Nanobody variants against a Phascolarctobacterium succinatutens head-tail connector protein

The target was the head-tail connector protein of Phascolarctobacterium succinatutens.

Target sequence: MDELLAEVKLYLRLDGDIEDTLLTGMIKAAKQYLISASGKTKTADGKDIIDDELAKLGIKMLVSHWYDHRGTEWLGSGKTPAEIGYSFKVILAHITSSGDYIC

Starting nanobody, numbered sequentially along the chain: AVQLQASGGGFVQPGGSLRLSCAASGFTSSIQVMGWFRQAPGKEREFVSYIMLSVGYHWYEDSVKGRFTISRDNSKNTVYLQMNSLRAEDTATYYCAAADFPSTDEEFYDYWGQGTQVTVSS

Predicted structure:
């Protein structure tokens, strides 16, 4: 968790710890989503899926999507959300279908 | 401001079914998830299920998996919880909640409805 939190903060270009509780919650949600949607918990060689670099990239993308779209600051902005979900969908599909990942 | 109205609770015998509804009003673009929590007397409130509004992905607490089904009707801003094969342990006040990202932790849900009582007893 602490290592993945640091990687997520780097991915989002965030300094300091003020949002650590929020980001930890989002990471937990992204891991749950990935495991539930893919049906996979491990790599074929027995590593936890959260230690897999592709799975971690999917988690970072999903957290980044939620982070960018959170909160009341969205109200009245008019900004259209990015299509970040396509790249994540490709990662999810690969993890779901690949023999490199197991239940 | 977002307001959530939960309904559909009632008294039912074990093995029976109920359908809960949660209607959202006062739209905000930040809401991505609606879900259900429940609290039995003398217990902490626990996660039941959530559904992501944009894509329909959903998650269940293990004890309800296979018996409860969460669904949505975005045209009505309403989420449903179909509860089948009800057991005495499902007796609780059920709360609808909304958040801007999915979570099983109640602390991340910013909007809460009034509870609706579900009682399962012979």
């Amino acid at each position: 968790m602490d290592e993945l939190l640091a990687e997520v903060k780097l991915y989002l270009r965030l300094d300091g710890d003020i949002e650590d509780t929020l980001l930890t919650g989002m990471i937990k949600a992204a891991k749950q989503y990935l495991i539930s949607a893919s049906g996979k918990t491990k790599t074929a060689d027995g590593k936890d899926i959260i230690d897999d670099e592709l799975a971690k990239l999917g988690i970072k993308m999903l957290v980044s999507h939620w982070y960018d779209h959170r909160g009341t600051e969205w109200l009245g902005s008019g900004k259209t959300p990015a299509e970040i979900g396509y790249s994540f969908k490709v990662i999810l599909a690969h993890i779901t279908s690949s023999g490199d990942y197991i239940c | 401001a977002v307001q959530l109205q939960a309904s559909g609770g009632g008294f039912v015998q074990p093995g029976g079914s109920l359908r809960l509804s949660c209607a959202a009003s006062g739209f905000t673009s930040s809401i991505q998830v609606m879900g259900w929590f429940r609290q039995a007397p003398g217990k902490e409130r626990e996660f039941v299920s959530y559904i992501m509004l944009s894509v329909g992905y959903h998650w269940y607490e293990d004890s309800v998996k296979g018996r409860f089904t969460i669904s949505r009707d975005n045209s009505k801003n309403t989420v449903y919880l179909q509860m089948n094969s009800l057991r005495a342990e499902d007796t609780a006040t059920y709360y609808c909640a909304a958040a801007d990202f999915p979570s099983t932790d109640e602390e991340f849900y910013d909007y809460w409805g009034q509870g609706t009582q579900v009682t399962v007893s012979s």

All structures and outcomes described here came from model predictions, and none from experiment.

Against the target, the first edit, F108I, made for a worse predicted binder than the parent sequence, the best design up to that point. In the binder's CDR3, F108 had rested on target helix residues T21 and G25. The variant could not be placed reliably, but a shorter, branched side chain may cover that surface less well than a flat ring.

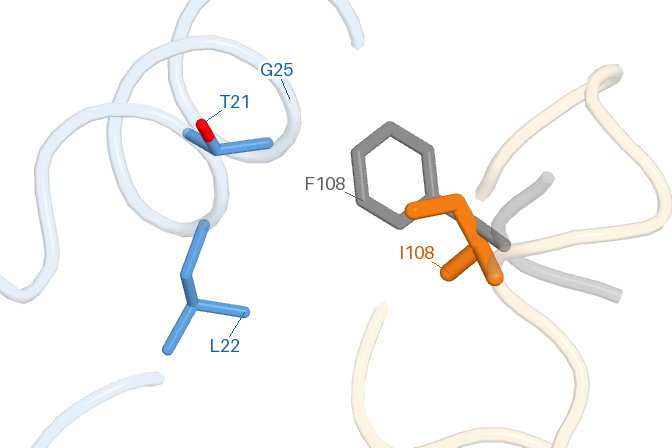
F108I near target T21, L22 and G25, with the old side chain gray, the new one orange and target residues blue. Throughout, dashed lines are the polar contacts of just the one model drawn; the text counts only contacts that most of the models share.

Adding P102N to the binder was expected to weaken binding. This CDR3 proline had lain against target W66. Where the asparagine sat was uncertain; the edit plausibly removed both a nonpolar partner for the tryptophan and a restraint on the loop.

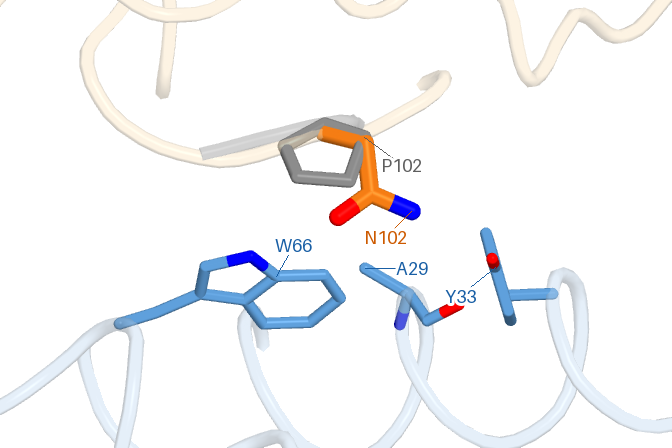
P102N laid onto the parent sequence's pose, with target A29, Y33 and W66.

Following F101P, the modelled complex showed impaired binding. F101 in CDR3 had occupied a largely hydrophobic patch formed by target L22, G25, M26, A29 and W66. No dependable structure emerged, but proline probably could not fill that space and may also have bent the loop.

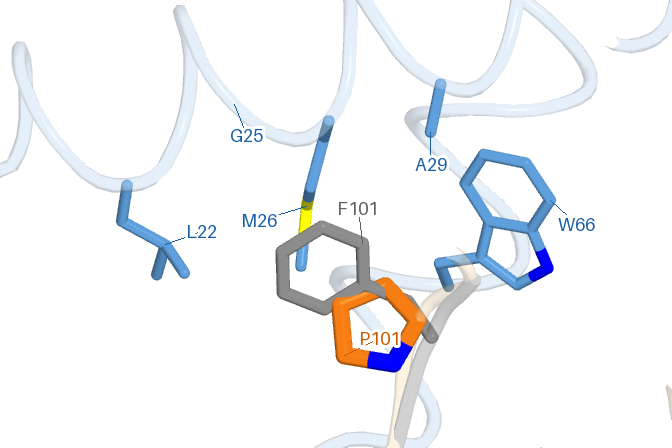
F101P overlaid on the parent sequence's pose, with target L22, G25, M26, A29 and W66.

When the binder took on F108L, the predicted result was weaker binding. It was unclear whether leucine kept the ring's contacts with target T21 and G25. Together with the isoleucine result, this suggested that hydrophobicity alone was not enough here.

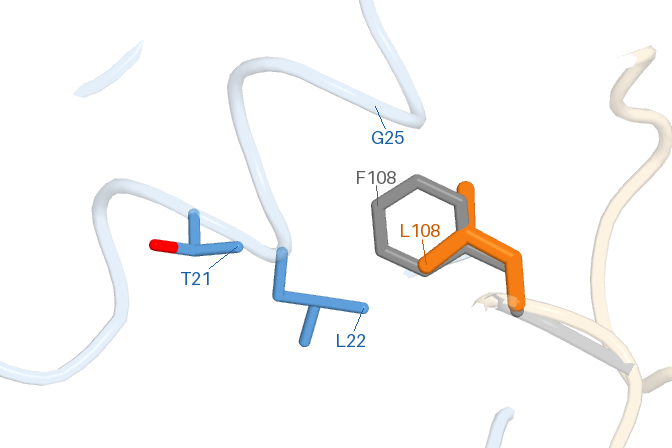
F108L laid onto the parent sequence's pose, with target T21, L22 and G25.

The next trial evaluated M52F in CDR2, and this binder was predicted to bind more weakly than the parent sequence. M52 had only grazed target W66, and the phenylalanine's position was unresolved, so the contacts did not explain the loss.

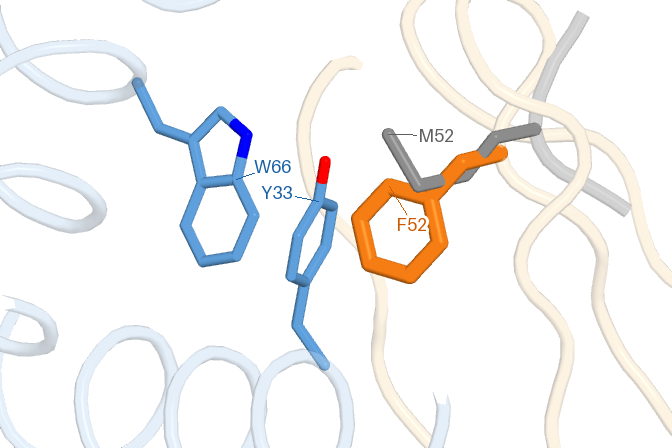
M52F beside target Y33 and W66.

S30R made for an essentially unchanged binder in the predictions and was not kept. S30 in CDR1 had touched G71 in a target loop. The arginine had no reliable placement, and its extra length and positive charge brought no evident benefit.

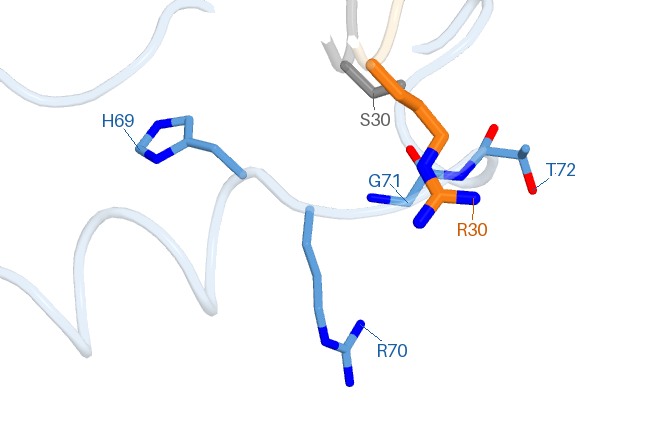
S30R overlaid on the parent sequence's pose, with target H69, R70, G71 and T72.

Adding S30A was expected to leave binding about the same, and the parent sequence stood. Whether alanine preserved the contact with target G71 was uncertain, but the serine hydroxyl appeared dispensable.

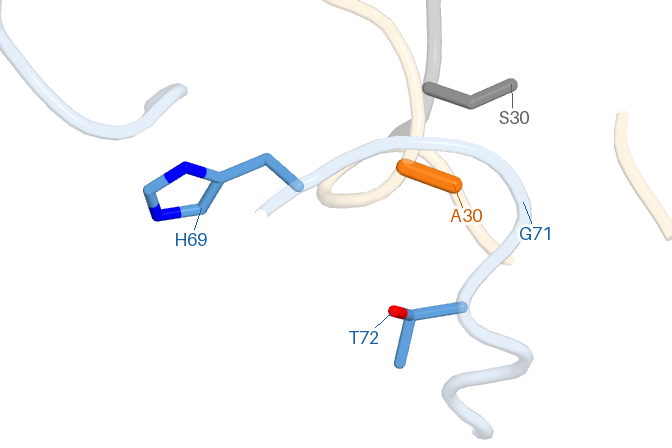
S30A near target H69, G71 and T72.

Following V55D, the complex showed improved predicted binding. The CDR2 valine had made no consistent contact with the target, whereas aspartate formed a hydrogen bond to target Y33. A carboxylate is a good acceptor for a tyrosine hydroxyl, which likely accounted for the gain. V55D was carried into the parent sequence.

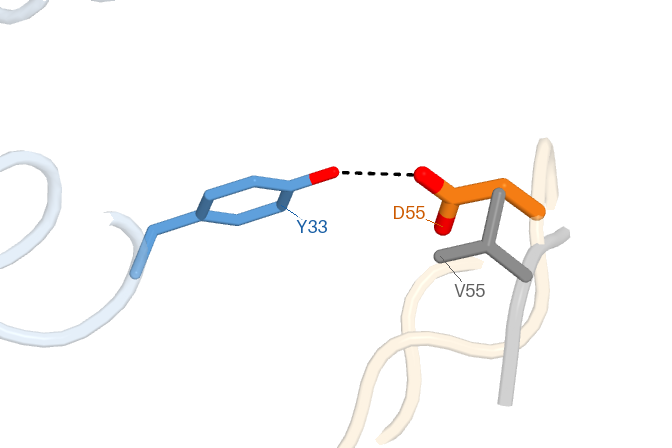
V55D beside target Y33.

When this new parent sequence took on F108L, the result was a large loss of predicted binding. Here F108 had covered target L22 as well as T21 and G25. Leucine again could not be located with confidence, and the repeated loss pointed to a need for the ring's size or shape.

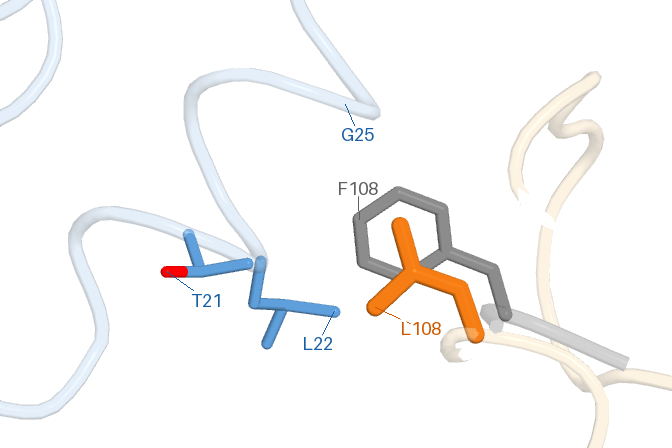
F108L near target T21, L22 and G25.

S30Y was evaluated next and was predicted to bind about as strongly as the parent sequence, so it was set aside. S30 had by now contacted target G71 and T72 and hydrogen-bonded to the backbone of target H69 and T72. Tyrosine instead lay against target H69 and P81 and hydrogen-bonded to the backbone of target A82. Binder M52 gained contact with target Y33, while binder N74 lost target T80. These exchanges may have cancelled out, or the position may simply have mattered little.

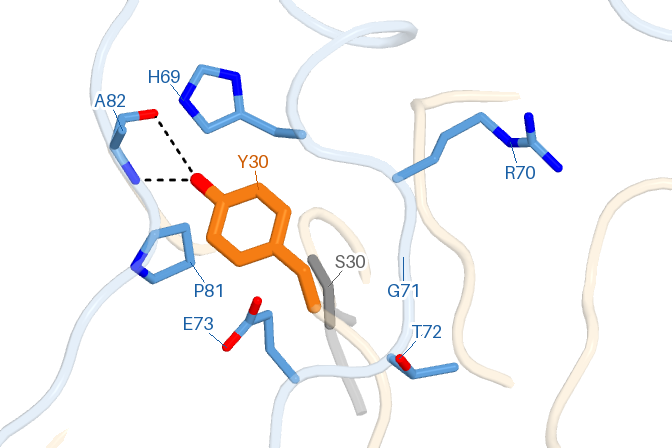
S30Y with target H69 through E73, P81 and A82.

Against the target, D105F made for a far worse predicted binder. D105 in CDR3 had formed a salt bridge with target K28. The variant's geometry was uncertain, but phenylalanine cannot pair with a lysine's charge as aspartate does, which was the likely cost.

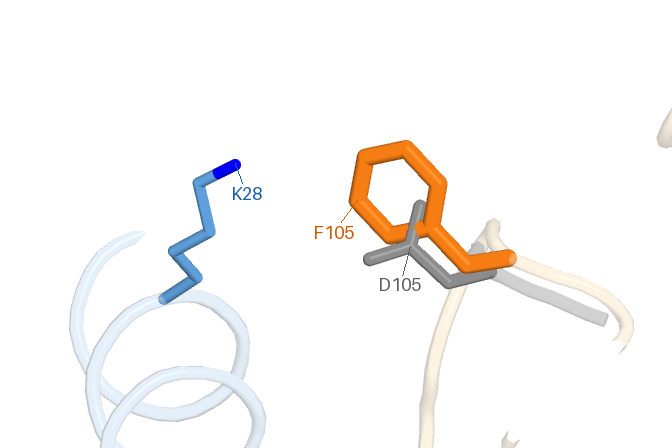
D105F beside target K28.

Adding Y57I was expected to tighten binding. The CDR2 tyrosine had leaned on target Y33 and S36; isoleucine met Y33 and A37, and the binder shifted on the target. Binder D55 gained packing against target Y33, binder H58 made a backbone hydrogen bond to target S36, and binder W59 moved from target S36 to I35. Binder L53 and S54 lost touch with target P81. The smaller side chain may have let CDR2 settle better along the helix. Y57I joined V55D in the parent sequence.

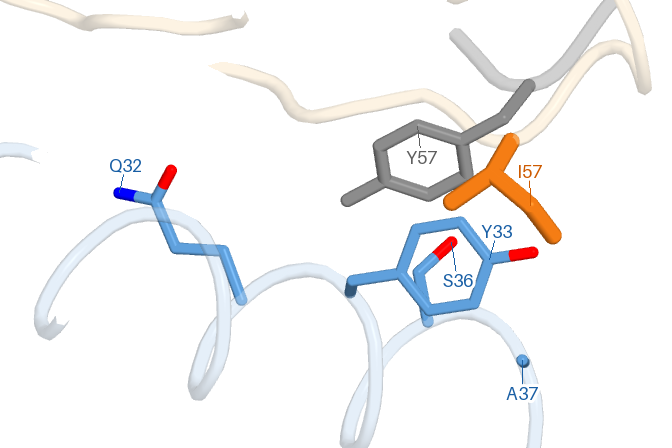
Y57I with target Q32, Y33, S36 and A37.

Following D55F, the modelled complex showed severely impaired binding. The aspartate had both hydrogen-bonded to target Y33 and rested against it. Phenylalanine gave no trustworthy arrangement, but like the earlier valine it lacked an acceptor, suggesting that the polar interaction was what mattered.

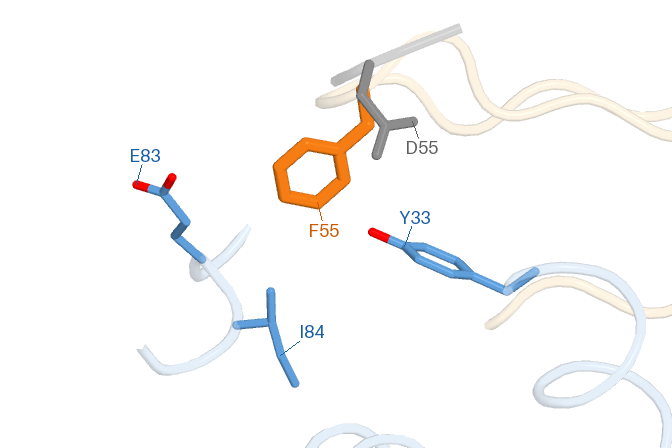
D55F near target Y33, E83 and I84.

When the binder took on T104R, predicted binding fell sharply. T104 in CDR3 had hydrogen-bonded to target K28, whereas arginine gave up that bond and lay against target Q32. Bringing a positive charge near the lysine probably added to the penalty.

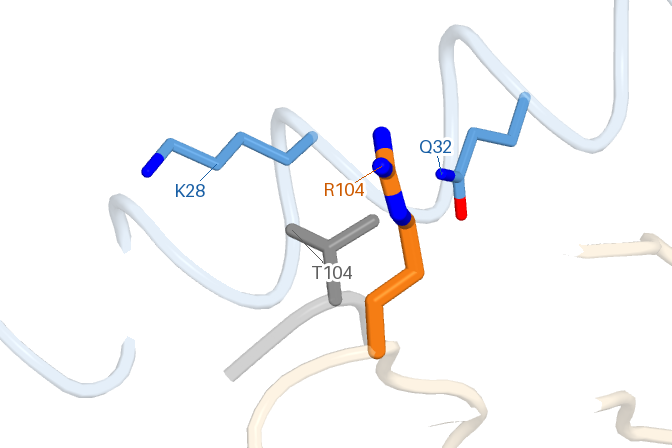
T104R beside target K28 and Q32.

T104D was then evaluated, and this binder was predicted to bind more strongly than the parent sequence. In place of threonine's hydrogen bond, aspartate packed against target K28, formed a salt bridge with it and hydrogen-bonded to target Q32. The opposite effects of arginine and aspartate suggested that charge complementarity governed this position. T104D was carried forward.

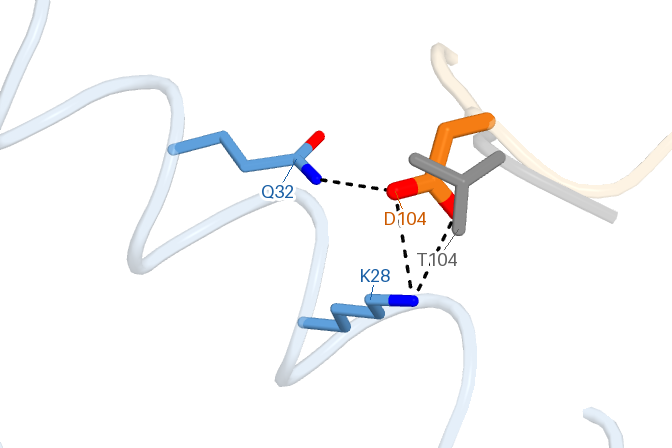
T104D beside target K28 and Q32.

W59Y made for a worse predicted binder and was not kept. The CDR2 tryptophan had spanned target Q32 and I35, while tyrosine reached only Q32. Binder M52 gained contact with target Y33, but this apparently did not make up for the smaller ring.

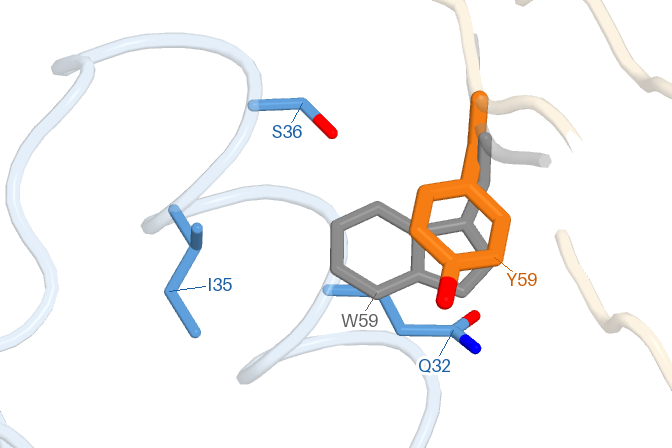
W59Y near target Q32, I35 and S36.

The best design overall was V55D/Y57I/T104D, which had a confidently modelled interface and was predicted to bind far better than the starting nanobody.

Final sequence: AVQLQASGGGFVQPGGSLRLSCAASGFTSSIQVMGWFRQAPGKEREFVSYIMLSDGIHWYEDSVKGRFTISRDNSKNTVYLQMNSLRAEDTATYYCAAADFPSDDEEFYDYWGQGTQVTVSS

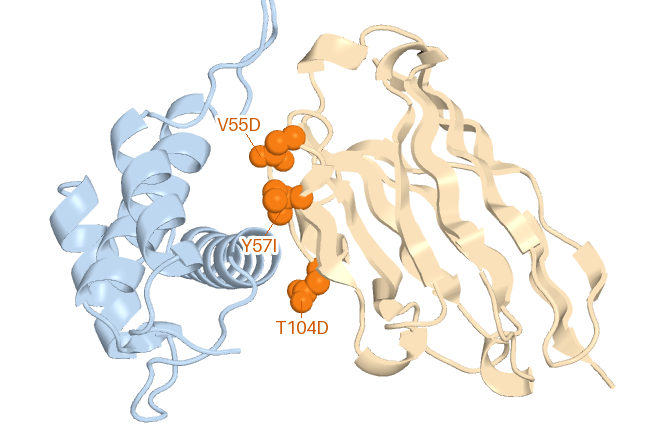
The whole final complex, with the target pale blue, the binder pale orange and the V55D/Y57I/T104D side chains as orange spheres.

The predictions favored a binder whose CDR3 covered the target's helical surface with rings: F101 on target L22, M26 and W66, P102 on target A29 and W66, and F108 on target T21 and L22. They also favored negative charge near target K28. Binder D104 made that salt bridge in the final design; D105 had made one earlier, and its replacement was tested only before D104 was present.

In CDR2, the predictions favored aspartate at 55 as a hydrogen-bond acceptor for target Y33, the compact hydrophobic isoleucine at 57 against target Y33 and A37, and the broad tryptophan at 59 across target Q32 and I35. Binder position 30 accepted small, charged and aromatic side chains with little effect. The binder edits to avoid, by these predictions, were aliphatic replacements at 108, proline at 101, asparagine at 102, positive charge at 104, a smaller ring at 59, and phenylalanine at 52, 55 or 105.